# Designing a nanobody against an Eubacteriales methyltransferase

Target, a methyltransferase from Eubacteriales (possibly one domain of it): MKKILIEVVCAATAKSYEFLLPAQMSVGVARKKIIEQIIAYEENEDLFQGTETILFCDMEQKEILNEKFTLEESGIYGGNRLILI

Starting nanobody, numbered sequentially along the chain: DVQLQESGGGLVQAGGSLRLSCAASGSISSFLLMGWWRQAPGKEREFVARINSDGLTYLADSVKGRFTISIDSAENTLALQMNRLKPEDTAVYYCFAFGWDPYWGQGTQVTVSS

Every structure and every change in binding described here comes from a computational model's predictions; none has been measured.

## CDR2 position 50 and the CDR3 loop

The first candidate combines Arg50 to Phe, Phe98 to Leu and Pro102 to Ala. For this variant, the interface with the target is predicted to bind worse, so the starting design remains the parent sequence. In the parent, the binder's Arg50, in CDR2, uses its side chain to hydrogen-bond to the target's backbone at Thr53 and Ile85, and also rests against Leu55. In CDR3, Phe98 sits among the target's Cys57, Met59, Ile83 and Ile85, while Pro102 touches Ile83. The model finds no reliable placement for the variant, so its new contacts cannot be read. A likely factor is that phenylalanine at 50 cannot replace arginine's side-chain hydrogen bonds.

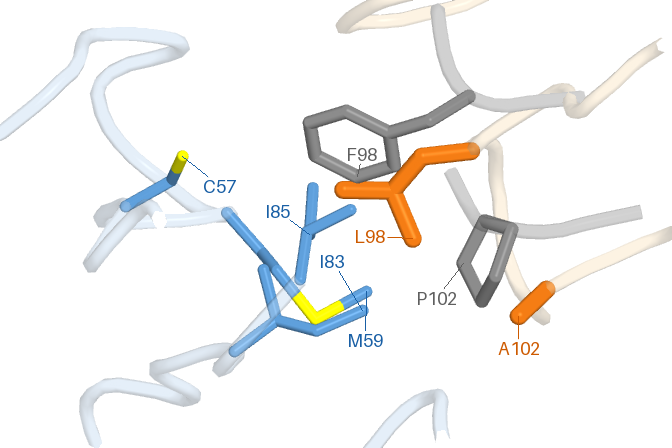
Phe98 to Leu and Pro102 to Ala, with the old side chains in gray, the new ones in orange and the target's Cys57, Met59, Ile83 and Ile85 in blue. Only one of the repeated predictions is pictured each time, with dashes for its possible hydrogen bonds; the discussion ignores those that don't recur across predictions.

The next candidate carries Tyr58 to Thr, Trp100 to Ser and Pro102 to Thr. Scored against the parent sequence, its binding is predicted to be better, and it becomes the new parent. Thr58, in CDR2, keeps Tyr58's contact with the target's Thr53, and Thr102 keeps proline's contact with Ile83. Trp100 had lain against Cys57, Lys62 and Glu63; Ser100 only grazes Met59 and Lys62. Elsewhere, the binder's Trp37 gains Ile54, Glu44 gains Thr13, and Arg45 forms a backbone-to-backbone hydrogen bond with Ala12, while Leu33 and Phe98 lose Ile85. The inference is that large aromatics are not needed at 58 and 100, though the three substitutions cannot be separated.

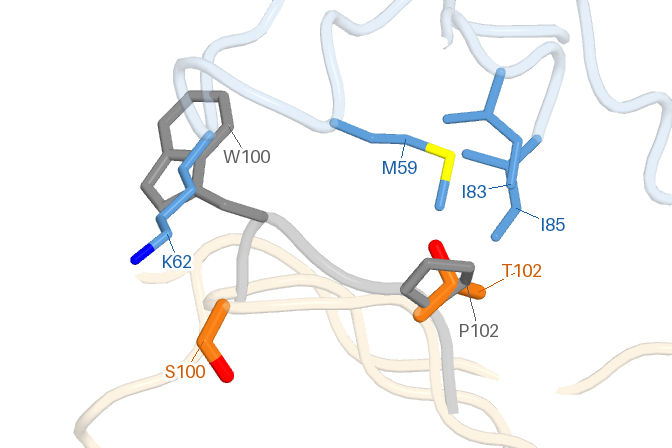
Trp100 to Ser and Pro102 to Thr, with the old binder laid onto the new pose, near the target's Met59, Lys62, Ile83 and Ile85.

Next come Arg50 to Leu, Asp101 to Trp and Thr102 to Val. Incorporating all three is predicted to reduce affinity by a large margin, and the parent sequence stands. Parent Arg50 still bonds to the backbone of Thr53 and Ile85, and the binder's Asp101 forms a salt bridge with the target's Arg81. No trustworthy pose emerges for the variant. Leucine and tryptophan are both uncharged, so the loss of these polar interactions probably contributes.

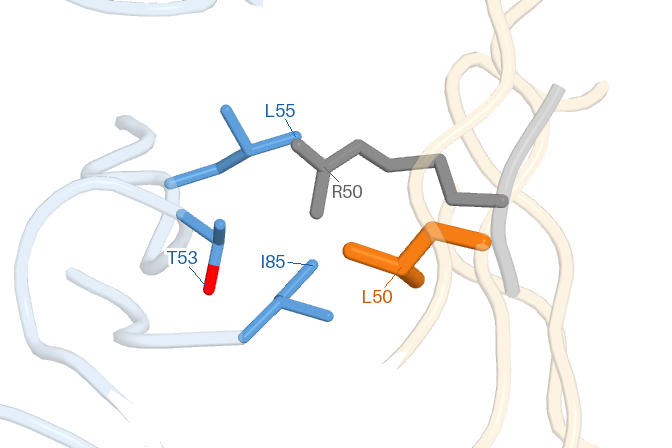
Arg50 to Leu beside the target's Thr53, Leu55 and Ile85.

Another candidate brings together Arg50 to Ser, Phe98 to Val and Gly99 to Arg. Assuming the binder acquires them, the complex is predicted to be far less stable; the parent is kept. Phe98 now touches the target's Cys57, Met59, Lys62 and Ile83, and neighboring Gly99 makes only slight contact with Lys62. The variant's placement is too uncertain to compare contact by contact. One plausible reason is that valine offers less hydrophobic surface than phenylalanine.

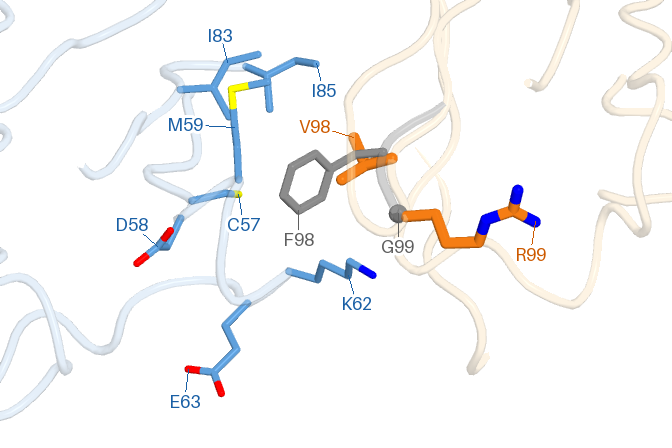
Phe98 to Val and Gly99 to Arg, with the variant laid onto the parent pose, near the target's Cys57, Asp58, Met59, Lys62, Glu63, Ile83 and Ile85.

## CDR1 position 32 alongside CDR2 and CDR3

This candidate has Leu32 to Met, Phe96 to Leu and Gly99 to Asp. For this variant, the interface is predicted to bind worse, and the parent is unchanged. Leu32, in CDR1, lies against the target's Glu63; Met32 reaches Cys57, Lys62, Glu63 and Ile64. Leu96 keeps Phe96's contact with Ile85, and Asp99 still only brushes the target, at Met59 and Lys62. Meanwhile Leu33 swaps Leu55 for Ile85, Phe98 swaps Lys62 for Ile85, and Trp37 loses Ile54. More contact at position 32 does not bring better predicted binding, and the contacts do not clearly explain why.

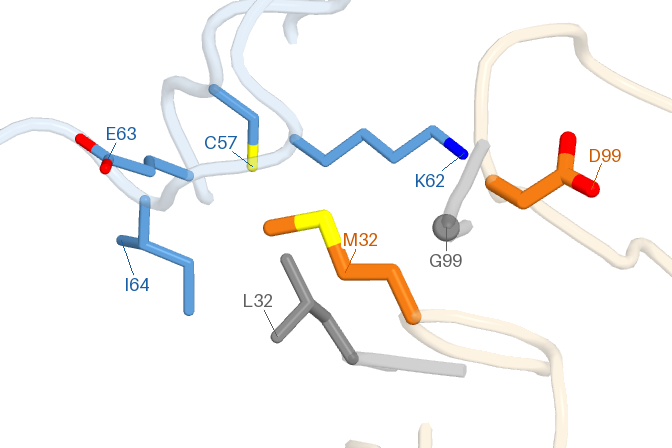
Leu32 to Met and Gly99 to Asp near the target's Cys57, Lys62, Glu63 and Ile64.

Here the substitutions are Leu32 to Ile, Arg50 to Lys and Phe96 to Tyr. Scored against the parent sequence, the variant's binding is predicted to be worse, so nothing carries forward. Ile32 trades the target's Glu63 for Lys62 and Ile64. Lys50 retains the hydrogen bond to Thr53's backbone and the contact with Leu55, but loses the bond to Ile85. Tyr96 still touches Ile85. Lysine keeps the positive charge but has fewer hydrogen-bonding groups than arginine, which may account for part of the decline.

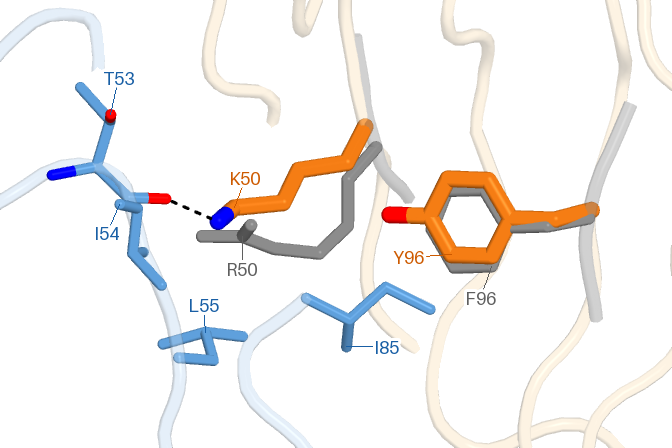
Arg50 to Lys and Phe96 to Tyr beside the target's Thr53, Ile54, Leu55 and Ile85.

The following candidate holds Leu32 to His, Gly99 to Tyr and Ser100 to Tyr. Incorporating them is predicted to reduce affinity sharply, and the parent remains. His32 loses leucine's contact with the target's Glu63 and only skims Lys62. Tyr99 adds little beyond glycine's slight touch on Lys62, while Tyr100 settles more firmly against that same lysine. Histidine is more polar than leucine, so weaker hydrophobic packing at 32 is a possible cause.

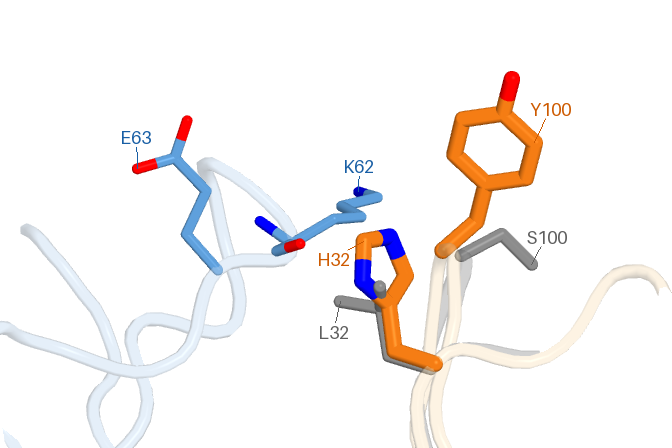
Ser100 to Tyr and Leu32 to His near the target's Lys62 and Glu63.

## CDR2 loop and CDR3 aromatics

Ser53 to Gly, Thr58 to Tyr and Ser100 to Trp come next. Assuming the binder acquires them, the complex is predicted to be far less stable, and the parent stays. Position 53 has no steady contact with the target before or after. Tyr58 loses threonine's contact with the target's Thr53. Trp100 gains contact with Lys62, including a hydrogen bond from its own backbone. The extra contact at Lys62 evidently does not compensate in the model; the bulk of the two aromatics may be a burden.

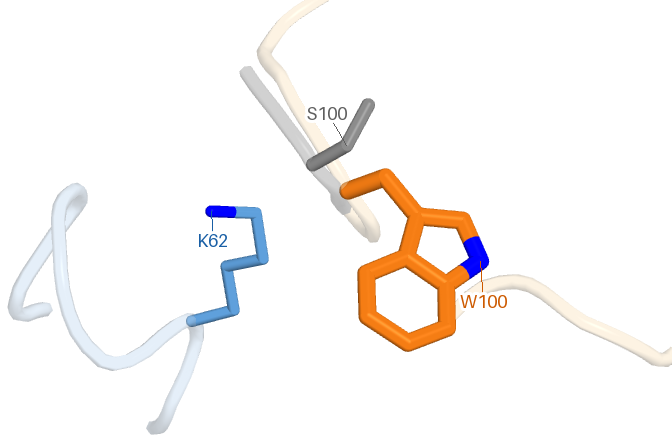
Ser100 to Trp beside the target's Lys62.

The next variant contains Arg50 to Gly, Asn52 to Phe and Phe96 to Leu. Its interface with the target is predicted to bind far worse, leaving the parent in place. Parent Arg50 bonds to the backbone of Thr53 and Ile85, Asn52 lightly touches the target's Ile64, and Phe96 rests on Ile85. The model cannot place the variant with confidence. Glycine has no side chain with which to make arginine's bonds, a probable contributor.

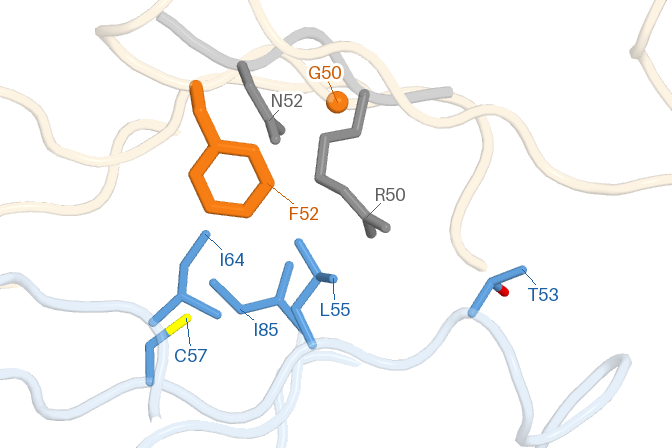
Arg50 to Gly and Asn52 to Phe near the target's Thr53, Leu55, Cys57, Ile64 and Ile85.

Asn52 to Asp, Asp54 to Glu and Phe96 to Tyr form another candidate. Scored against the parent sequence, its binding is predicted to be better, and it becomes the parent. Asp52 gives up asparagine's light touch on the target's Ile64, position 54 has no steady contact in either version, and Tyr96 keeps Phe96's contact with Ile85. These contacts do not explain the gain. Tyr96 also appeared in a weaker candidate, but there it accompanied changes at 32 and 50.

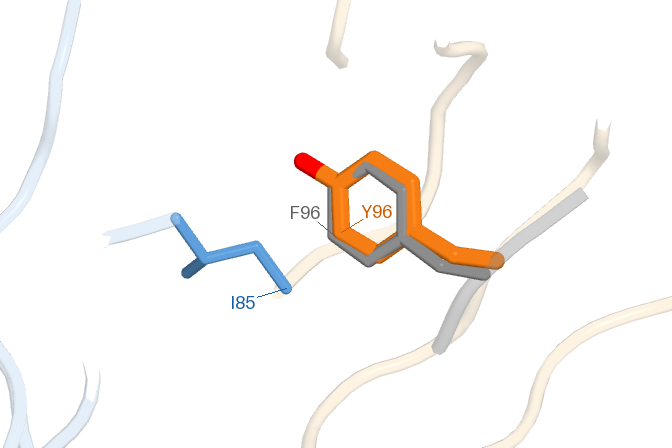
Phe96 to Tyr beside the target's Ile85.

This candidate joins Leu32 to Met, Arg50 to Val and Phe98 to Arg. Incorporating them is predicted to reduce affinity greatly, so the parent holds. In this parent, Leu32 touches the target's Glu63 and Ile64, Arg50 bonds to Thr53's backbone and lies against Leu55, and Phe98 contacts Cys57, Met59, Lys62 and Ile83. The variant has no dependable pose. Arg98 would bring positive charge towards the target's positively charged Lys62, a likely handicap.

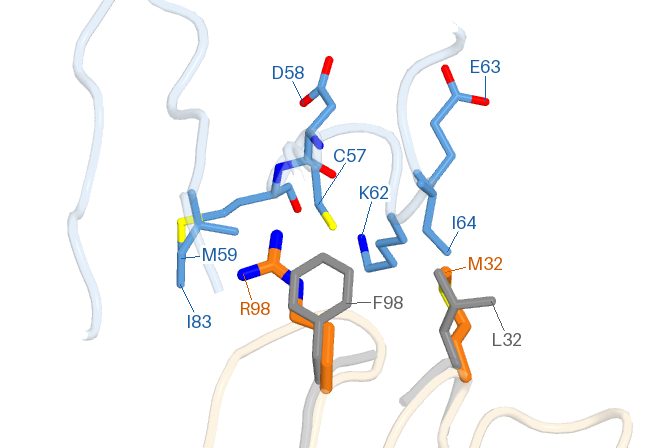
Phe98 to Arg and Leu32 to Met, with the variant laid onto the parent pose, near the target's Cys57, Asp58, Met59, Lys62, Glu63, Ile64 and Ile83.

## CDR2 position 59 and the CDR3 contact surface

Leu59 to Ala, Phe98 to Glu and Thr102 to Asn are combined next. Assuming the binder acquires them, the complex is predicted to be far less stable; the parent is retained. Ala59 keeps leucine's faint contact with the target's Thr53. Glu98 loses Cys57 and Lys62 and merely grazes Met59, Ile83 and Ile85. Asn102 makes firmer contact with Met59 and Ile83, and Asp101 regains its salt bridge with Arg81. Charged glutamate probably suits this largely nonpolar patch poorly.

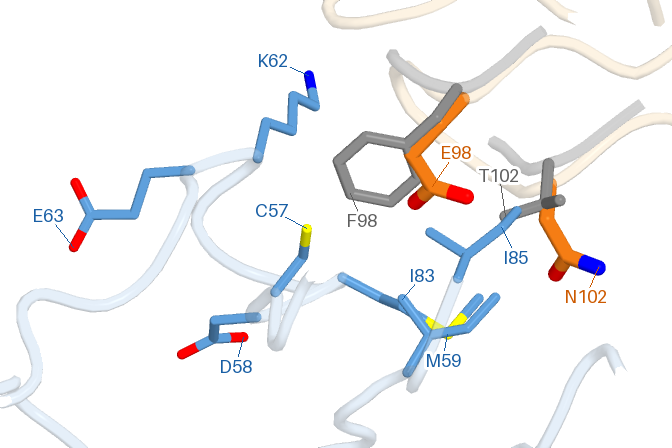
Phe98 to Glu and Thr102 to Asn near the target's Cys57, Asp58, Met59, Lys62, Glu63, Ile83 and Ile85.

The next candidate includes Arg50 to Ile, Phe98 to Tyr and Asp101 to Ser. For this variant, the interface is predicted to bind far worse, and the parent does not change. Parent Asp101 makes only slight contact with the target's Met59, while Arg50 and Phe98 keep the broader contacts already described. No confident arrangement is available for the variant. Isoleucine's inability to hydrogen-bond through its side chain is one probable reason.

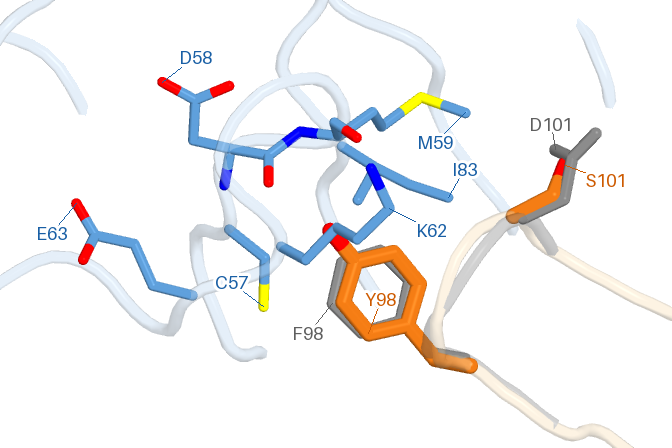
Phe98 to Tyr and Asp101 to Ser, with the variant laid onto the parent pose, near the target's Cys57, Asp58, Met59, Lys62, Glu63 and Ile83.

Leu59 to Gln, Ser100 to Ala and Thr102 to Arg make up this candidate. Scored against the parent sequence, its binding is predicted to be worse, so the parent stays. All three positions lose their light contacts: 59 with the target's Thr53, 100 with Lys62, and 102 with Met59, Ile83 and Ile85. Leu33 gains Ile64. Arg102's charge may be ill suited to those nonpolar neighbors.

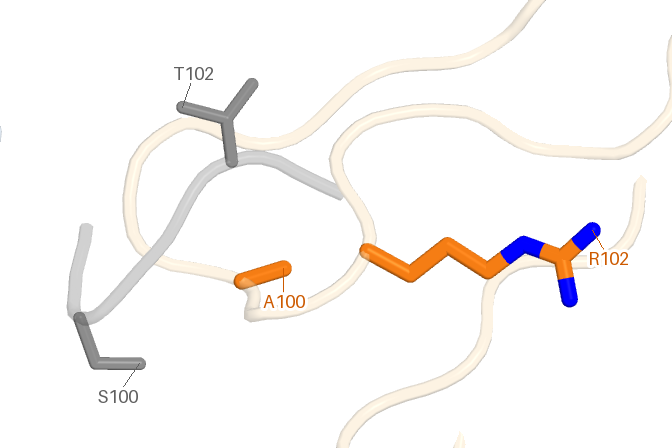
Thr102 to Arg and Ser100 to Ala, with the old binder laid onto the new pose; no target residue lies close enough to be drawn.

Arg50 to Pro, Leu59 to Asn and Phe98 to Trp follow. Incorporating them is predicted to reduce affinity by a wide margin, and the parent is kept. The model gives no reliable pose, so the fate of the parent's contacts is unknown. Proline's side chain cannot form the hydrogen bond that Arg50 makes to Thr53's backbone, which probably matters.

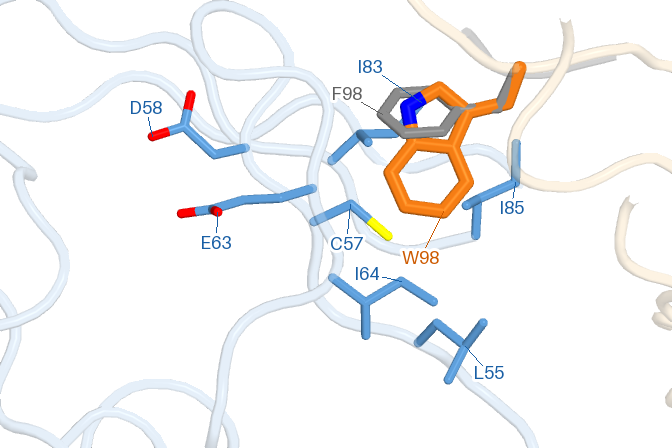
Phe98 to Trp, with the variant laid onto the parent pose, near the target's Leu55, Cys57, Asp58, Glu63, Ile64, Ile83 and Ile85.

Leu32 to Ile, Leu59 to Phe and Tyr96 to Val make another set. Assuming the binder acquires them, the complex is predicted to be far less stable, and the parent remains. Ile32 touches the target's Lys62 and Glu63 but loses Ile64; Phe59 still only grazes Thr53. Val96 keeps just a trace of tyrosine's contact with Ile85. Glu46 gains a hydrogen bond to Gln49, while Leu33 loses Leu55 and Trp37 loses Ile54. Valine's smaller, nonaromatic side chain may explain the weakened contact at 96.

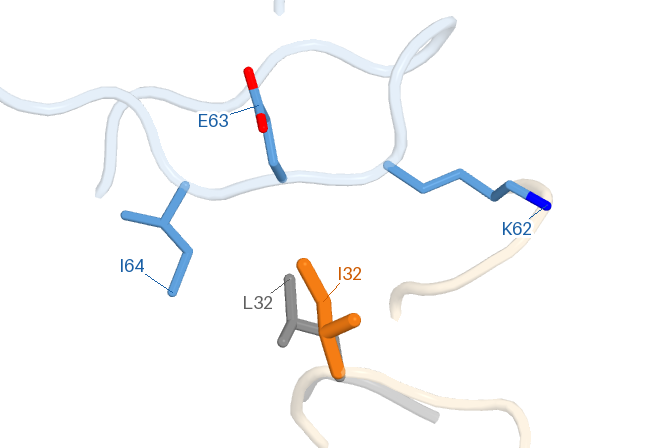
Leu32 to Ile near the target's Lys62, Glu63 and Ile64.

## The resulting interface

The best design overall is the parent carrying Asp52, Glu54, Thr58, Tyr96, Ser100 and Thr102. It is predicted to bind far better than the starting nanobody, with moderate confidence in the modeled interface.

Final nanobody: DVQLQESGGGLVQAGGSLRLSCAASGSISSFLLMGWWRQAPGKEREFVARIDSEGLTTLADSVKGRFTISIDSAENTLALQMNRLKPEDTAVYYCYAFGSDTYWGQGTQVTVSS

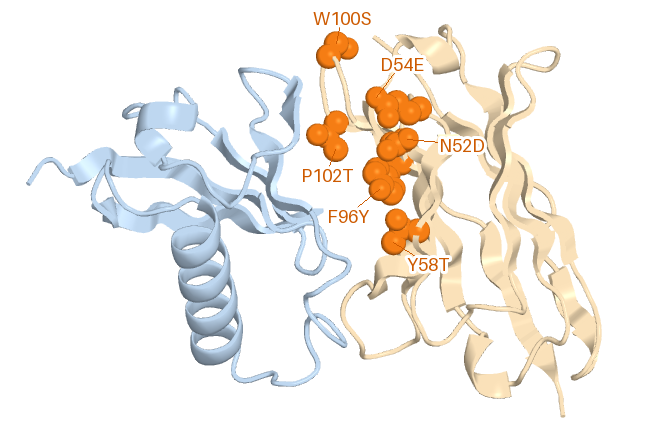
The whole final complex, with the target in pale blue, the binder in pale orange and the side chains that differ from the start shown as orange spheres.

## What this target wants from a binder

The predictions favor keeping Arg50, whose side chain reaches the target's backbone at Thr53, and Phe98, which covers Cys57, Met59, Lys62 and Ile83. Every candidate that replaces either one falls behind, even with lysine at 50 or another aromatic at 98, but always with other changes present.

Position 96 appears to want an aromatic against Ile85: tyrosine is in the best design, whereas leucine and valine occur only in weaker candidates. Leucine is the safer choice at 32, since methionine, isoleucine and histidine all coincide with losses. The same caution applies to Leu59, Gly99 and Asp101.

The predictions also favor modest, polar side chains at the edges: threonine at 58 and 102, and serine at 100. Avoid restoring bulky aromatics at 58 and 100 together, or placing charge at 98. Asp52 and Glu54 belong to the best combination, but their separate value is unknown. Finally, the binder's Glu44 and Asp61 lie near the target's like-charged Glu42 and Glu52; neither position has been varied, so both remain open questions.